A binder for this site had to accommodate two tyrosine rings set among acidic and basic side chains, on a surface of helices and a short loop. The chemical problem was to cover the rings while giving the nearby polar groups either partners or access to water.

The target was a ferritin-like domain-containing protein from unclassified Boseongicola, possibly a single domain of it: MAHEDVIALLARAEEKYHLKIFENICERTVRDLPLRDRLKVIGRAVMERTDYEGYVLGRRLVSAGEEMDRPC

The starting design was an 88-residue minibinder: GPDDATIRVFIEPADDDDVVLPVVAPLSAAGARVTIDGVPAEAVEEDDEHVHYQARRRRADVDYKARFRAVIDKVDGDVIDVDLPARR

Predicted complex (target, then binder):
Amino acid sequence: MAHEDVIALLARAEEKYHLKIFENICERTVRDLPLRDRLKVIGRAVMERTDYEGYVLGRRLVSAGEEMDRPC
Amino acid sequence: GPDDATIRVFIEPADDDDVVLPVVAPLSAAGARVTIDGVPAEAVEEDDEHVHYQARRRRADVDYKARFRAVIDKVDGDVIDVDLPARR
Repeated sequence: MAHEDVIALLARAEEKYHLKIFENICERTVRDLPLRDRLKVIGRAVMERTDYEGYVLGRRLVSAGEEMDRPC
Repeated sequence: GPDDATIRVFIEPADDDDVVLPVVAPLSAAGARVTIDGVPAEAVEEDDEHVHYQARRRRADVDYKARFRAVIDKVDGDVIDVDLPARR
């Protein structure tokens, strides 16, 4: 998935599920994370705490963040 | 088992009188016979990690339910039988 597509997907998730994402998570702390970690944190929150569309979207975000994990 | 922990059941609108119950299951459950409270669920999609099933129910039959019993009779003979809340 292209970098621009990942950023757009993350923005869509944050827009649609903002209240659910940040019920238990500090918004400022998440925004200060590297993109890899933001994808995993936001993706997991959306995947675990929202509806079916959110599960599908969150799964994609987590997968994108996991693809950025590379051992040196 | 570990497969039991990955099962998810949802409630999604369909029509004025109906809802759909998506069921997300591990890929090991591809080709399975799936029921939700005894109602058959049909395979509708697979992604890289999951197979997705769907059952249709009357809204009135599910509005009050806190939990659903998902039974997944896998091709290899293993059975997943879980009782879980559905996400709305």

All structures and binding outcomes here were computer predictions, not measurements. Each mutant was made from the running best, and every replacement was in the binder.

The first mutant changed phenylalanine 10 to threonine, glutamate 12 to leucine, histidine 52 to tyrosine and arginine 87 to histidine. Predicted binding got far worse. The three original strand residues had all rested against target Tyr52, while the binder's loop residue Arg87 had hydrogen-bonded to the target backbone at Met47 and Glu48. No reliable complex emerged, and no single replacement could be blamed.

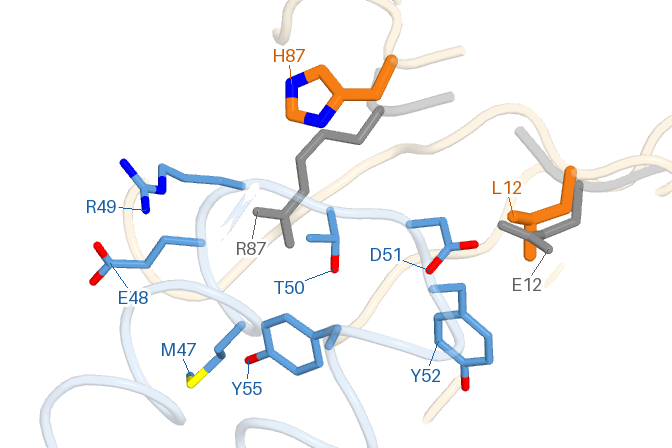
Arginine 87 to histidine and glutamate 12 to leucine, overlaid on the earlier pose, with old side chains gray, new ones orange and target residues, including Glu48 and Tyr52, blue. The close-ups each come from a single predicted structure, whose polar contacts are dashed; the text follows the consensus of the predictions, so the two can differ.

Modelling glutamate 12 to glutamine with aspartate 83 to threonine suggested better binding. On the binder's first strand, Glu12 had packed against target Tyr52 and bonded to its backbone, but sat near the negative charge of target Asp51. Gln12 only grazed the tyrosine, so relief of repulsion may have outweighed the lost bond. Binder position 83 made no lasting contact either way. Both replacements were kept.

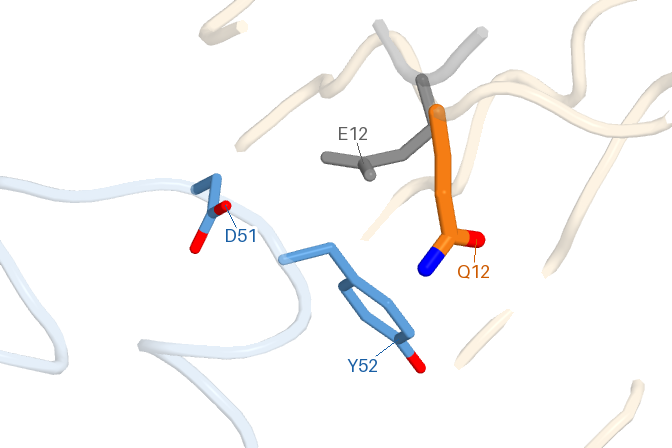
Glutamate 12 to glutamine, beside target Asp51 and Tyr52.

Carrying phenylalanine 10 to serine, arginine 87 to asparagine and arginine 88 to methionine, the next mutant was predicted to bind far more weakly than the running best. Binder Phe10 had lain against target Asp51, Tyr52 and Tyr55, and binder Arg87 had reached the target backbone. Shorter side chains plausibly could do neither job, though their placement was uncertain.

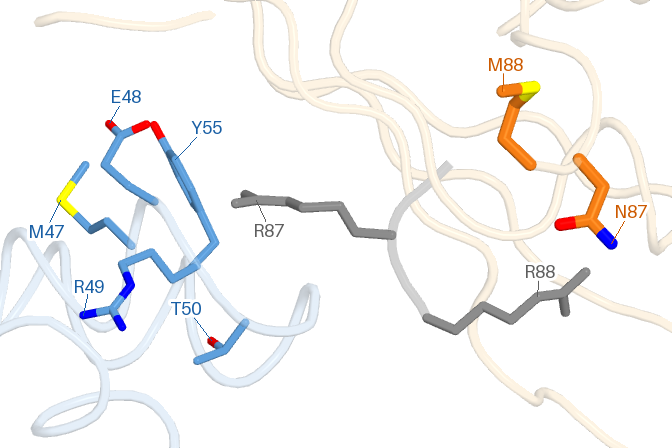
Arginine 87 to asparagine and arginine 88 to methionine, overlaid on the earlier pose near target Glu48 and Thr50.

The computed estimate was that arginine 8 to isoleucine, glutamate 49 to aspartate, arginine 87 to lysine and arginine 88 to phenylalanine greatly weakened binding. Binder Arg8 and Glu49 had formed salt bridges with target Glu48 and Arg59, respectively. Conserving charge at binder positions 49 and 87 did not preserve a credible complex in this combination.

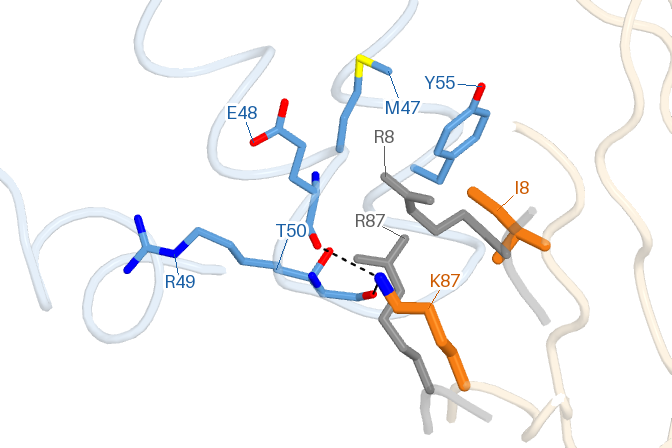
Arginine 87 to lysine and arginine 8 to isoleucine, near target Met47 and Glu48.

The predicted effect of isoleucine 7 to valine with histidine 50 to arginine was sharply reduced target engagement. Binder His50, on the fifth strand, had hydrogen-bonded to target Tyr55, whereas binder Ile7 had no persistent contact. The mutant could not be placed reliably, and the old contacts did little to explain so large a drop.

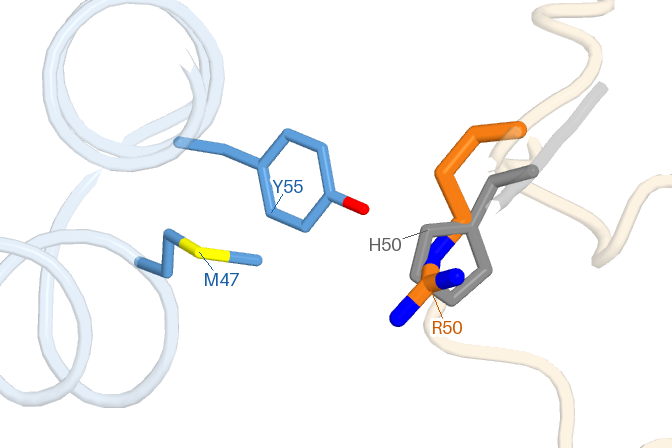
Histidine 50 to arginine, overlaid on the earlier pose near target Met47 and Tyr55.

When it came to proline 22 to leucine, histidine 50 to arginine and arginine 88 to glutamine, predicted binding got better. Leu22, on the binder's second strand, lay against target Tyr52 as proline had, perhaps covering the ring better with its larger, flexible side chain. Binder Arg50 only brushed target Tyr55, and Gln88 stayed marginal. All three were carried forward, so arginine at position 50 was tolerable in this company.

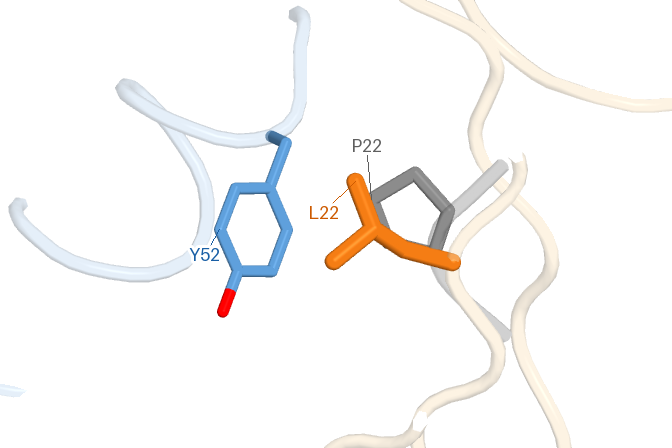
Proline 22 to leucine, beside target Tyr52.

Evaluating threonine 6 to glutamate, isoleucine 7 to valine, tyrosine 64 to aspartate and phenylalanine 68 to histidine suggested better binding in the model. None of these positions steadily touched the target, before or after. Elsewhere, binder Asp47 and Arg50 gained hydrogen bonds to target Tyr55, and binder Val24 gained packing against target Tyr52 as Gln12 lost it. The benefit was presumably indirect, and all four were kept.

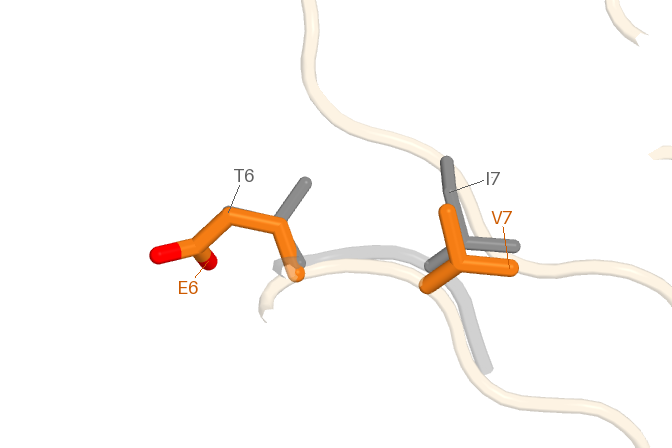
Threonine 6 to glutamate and isoleucine 7 to valine, with no target residue close enough to draw.

With arginine 8 to threonine, phenylalanine 10 to leucine and glutamate 45 to threonine, the binder was expected to be far weaker than the running best. It gave up the charge that paired with target Glu48 and the ring that met both target tyrosines, while binder Glu45 had been peripheral. Either of the first two losses might explain why no dependable complex formed.

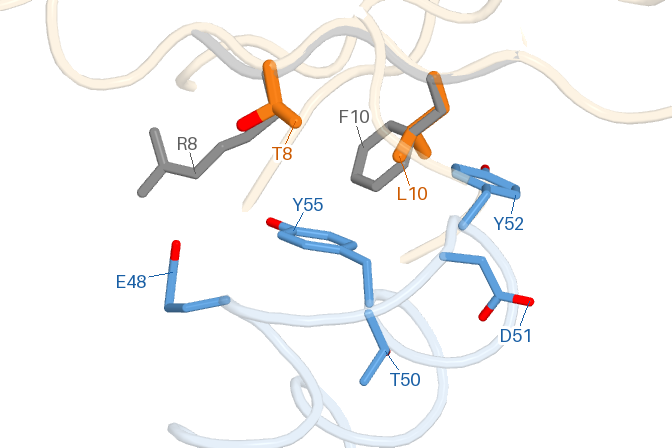
Phenylalanine 10 to leucine and arginine 8 to threonine, overlaid on the earlier pose near target Glu48, Tyr52 and Tyr55.

The prediction was that arginine 8 to alanine, aspartate 48 to proline and arginine 87 to tyrosine severely weakened binding. The binder's loop residue Asp48 had paired with target Arg59 and hydrogen-bonded to target Ser63, and both arginines had held target Glu48. Removing polar partners from two patches at once probably accounted for the lack of a settled pose.

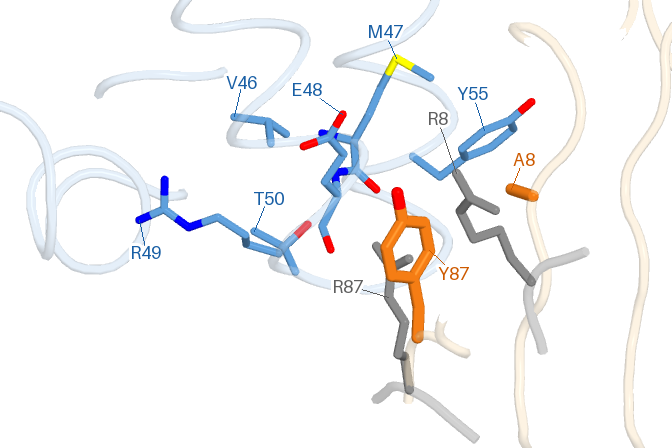
Arginine 87 to tyrosine and arginine 8 to alanine, near target Met47, Glu48 and Thr50.

For phenylalanine 10 to methionine, glutamate 49 to glutamine and arginine 87 to threonine, computed engagement fell far below the running best. Binder Glu49 had been bridging target Arg44 and Arg59. With no trustworthy pose, its neutralization could not be separated from the loss of the flat ring and the arginine's backbone bonds.

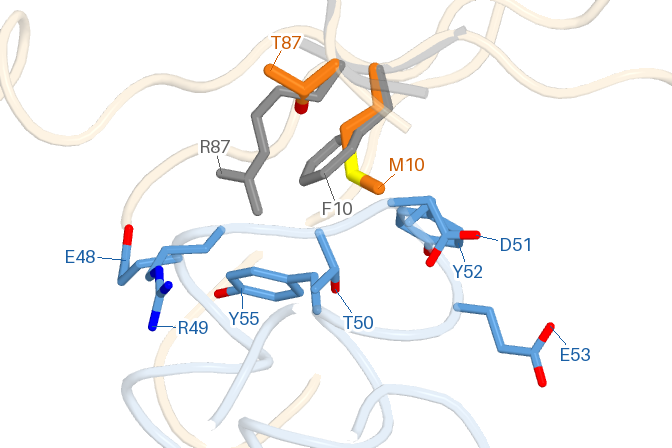
Arginine 87 to threonine and phenylalanine 10 to methionine, overlaid on the earlier pose near target Glu48, Tyr52 and Tyr55.

As for aspartate 47 to valine, aspartate 48 to lysine and glutamate 49 to valine, predicted binding got much worse. All three acids of this binder loop had contacted target Arg59. The new arrangement was uncertain, but a loop turned positive would plausibly repel that arginine.

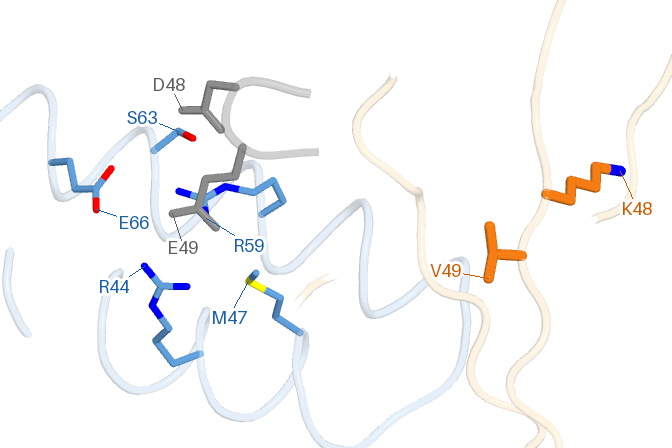
Aspartate 48 to lysine and glutamate 49 to valine, overlaid on the earlier pose near target Arg44, Arg59 and Glu66.

Modelling alanine 30 to glutamate with glutamate 49 to leucine suggested far poorer binding. Binder Ala30 had no regular target contact, and leucine could not keep the salt bridges to target Arg44 and Arg59. No convincing complex was available to show whether that loss was the cause.

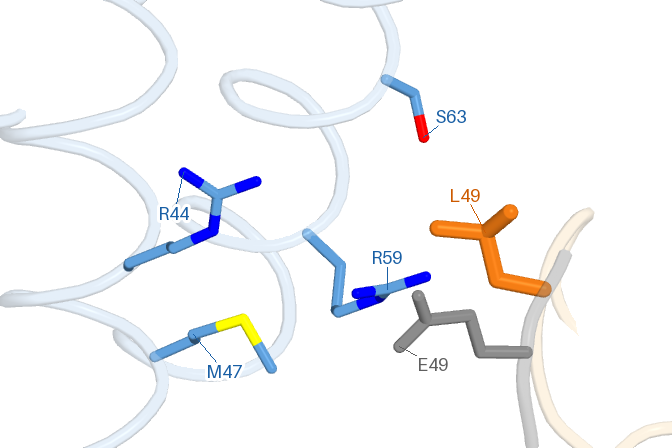
Glutamate 49 to leucine, near target Arg44 and Arg59.

Carrying arginine 59 to serine, valine 82 to isoleucine, arginine 87 to threonine and glutamine 88 to arginine, the binder was predicted to be much weaker than the running best. Its positions 59 and 82 stayed off the interface, and 88 remained marginal. Binder Thr87 merely skimmed target Thr50 and Asp51, without arginine's bonds to the backbone of target Met47, Glu48 and Thr50. The salt bridge to target Glu48 and hydrogen bonds to target Tyr55 also vanished, although binder Arg8 found the backbone of target Met47. This suggested that Arg87 had steadied the wider interface.

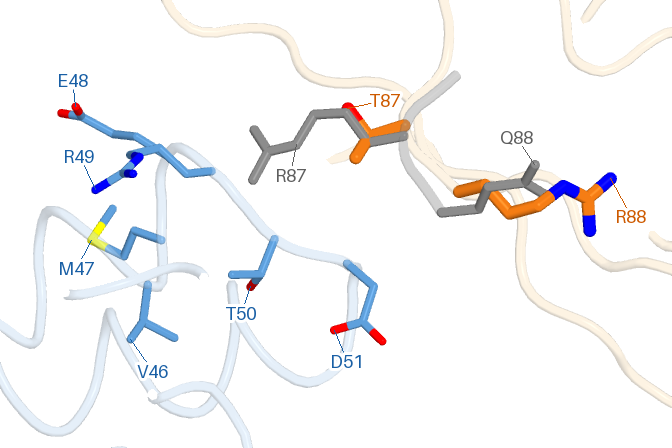
Arginine 87 to threonine and glutamine 88 to arginine, near target Glu48, Thr50 and Asp51.

The computed estimate was that alanine 30 to glutamate, glutamate 45 to alanine, glutamate 49 to leucine and valine 75 to proline strengthened binding. Binder Leu49 lost both salt bridges but still leaned on target Arg59. Two of these replacements had fared badly as a pair, so binder Ala45, Pro75 or both made the difference. The contacts did not show how, since Ala45 hardly met target Tyr52 and Pro75 had no stable contact. All four were kept.

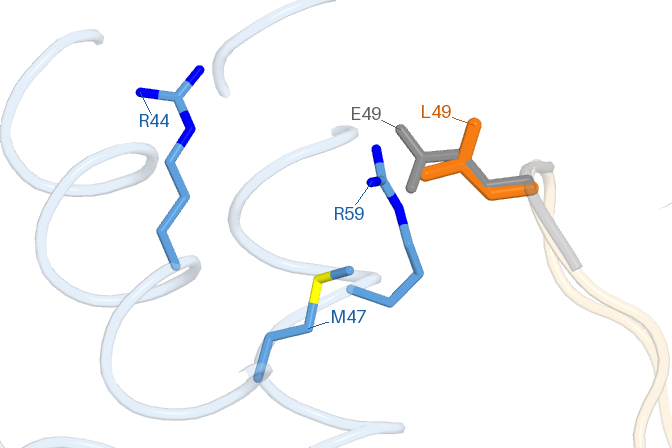
Glutamate 49 to leucine, near target Arg44, Met47 and Arg59.

The modelled effect of glutamine 12 to glutamate, leucine 49 to glutamate, arginine 57 to valine and lysine 74 to proline was greatly reduced engagement. Binder Glu49 regained its bridge to target Arg59, but Glu12 again faced target Asp51, and binder Arg50 now sat near the like charge of target Arg59. Binder Val24 and Asp47 lost contacts with the target tyrosines. Repulsion may have contributed, as might indirect effects from the noncontacting binder positions 57 and 74.

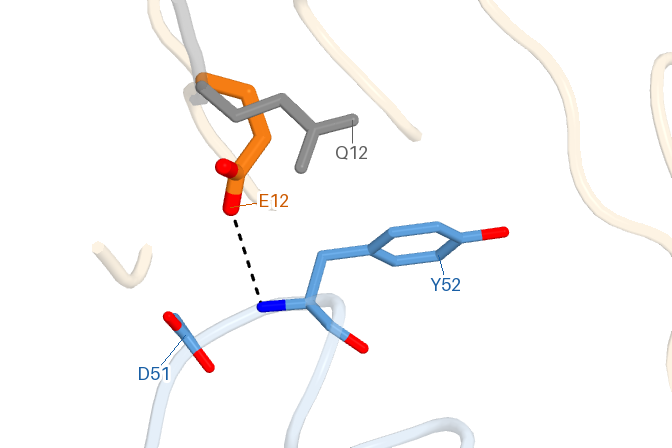
Glutamine 12 to glutamate, beside target Asp51 and Tyr52.

When it came to arginine 8 to tyrosine, alanine 45 to glutamate, aspartate 48 to methionine and arginine 87 to lysine, predicted binding got far worse. Salt-bridge partners for target Glu48 and Arg59 were gone, and no clear pose remained. Lysine may also have been unable to span the backbone oxygens as arginine's broad guanidinium group had.

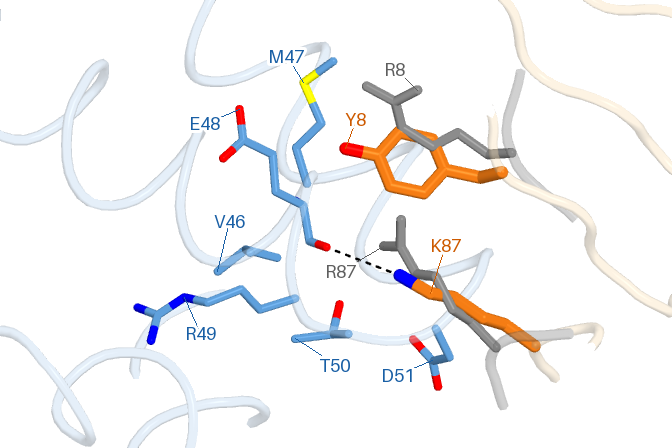
Arginine 87 to lysine and arginine 8 to tyrosine, near target Met47, Glu48 and Thr50.

The overall best was the mutant that added Glu30, Ala45, Leu49 and Pro75 to the replacements already kept. It was predicted to bind far better than the start, through a confidently modelled interface.

Its sequence was: GPDDAEVRVFIQPADDDDVVLLVVAPLSAEGARVTIDGVPAEAVAEDDLRVHYQARRRRADVDDKARHRAVIDKPDGDVIDVTLPARQ

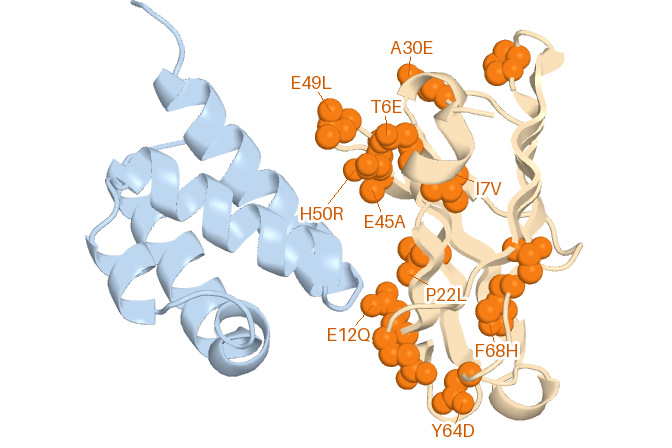
The whole final complex, with the target pale blue, the binder pale orange and side chains that differ from the start as orange spheres.

The predictions favored a binder that covered target Tyr52 and Tyr55 with an aromatic Phe10, nonpolar Leu22 and Val24, and hydrogen-bonding Asp47, Arg50 and His52. They also favored binder Arg87 against the target backbone at Met47, Glu48 and Thr50, binder Arg8 opposite target Glu48, and binder Asp48 beside target Arg59 and Ser63. Every mutant that replaced Arg8, Phe10, Asp48 or Arg87 fared far worse, although none isolated a single position.

Neutral glutamine appeared preferable at binder position 12, while position 49 could hold glutamate or leucine depending on the surrounding sequence. The predictions argued against placing an acid near target Asp51, stripping all the acids from the loop facing target Arg59, or treating lysine as equivalent to binder Arg87.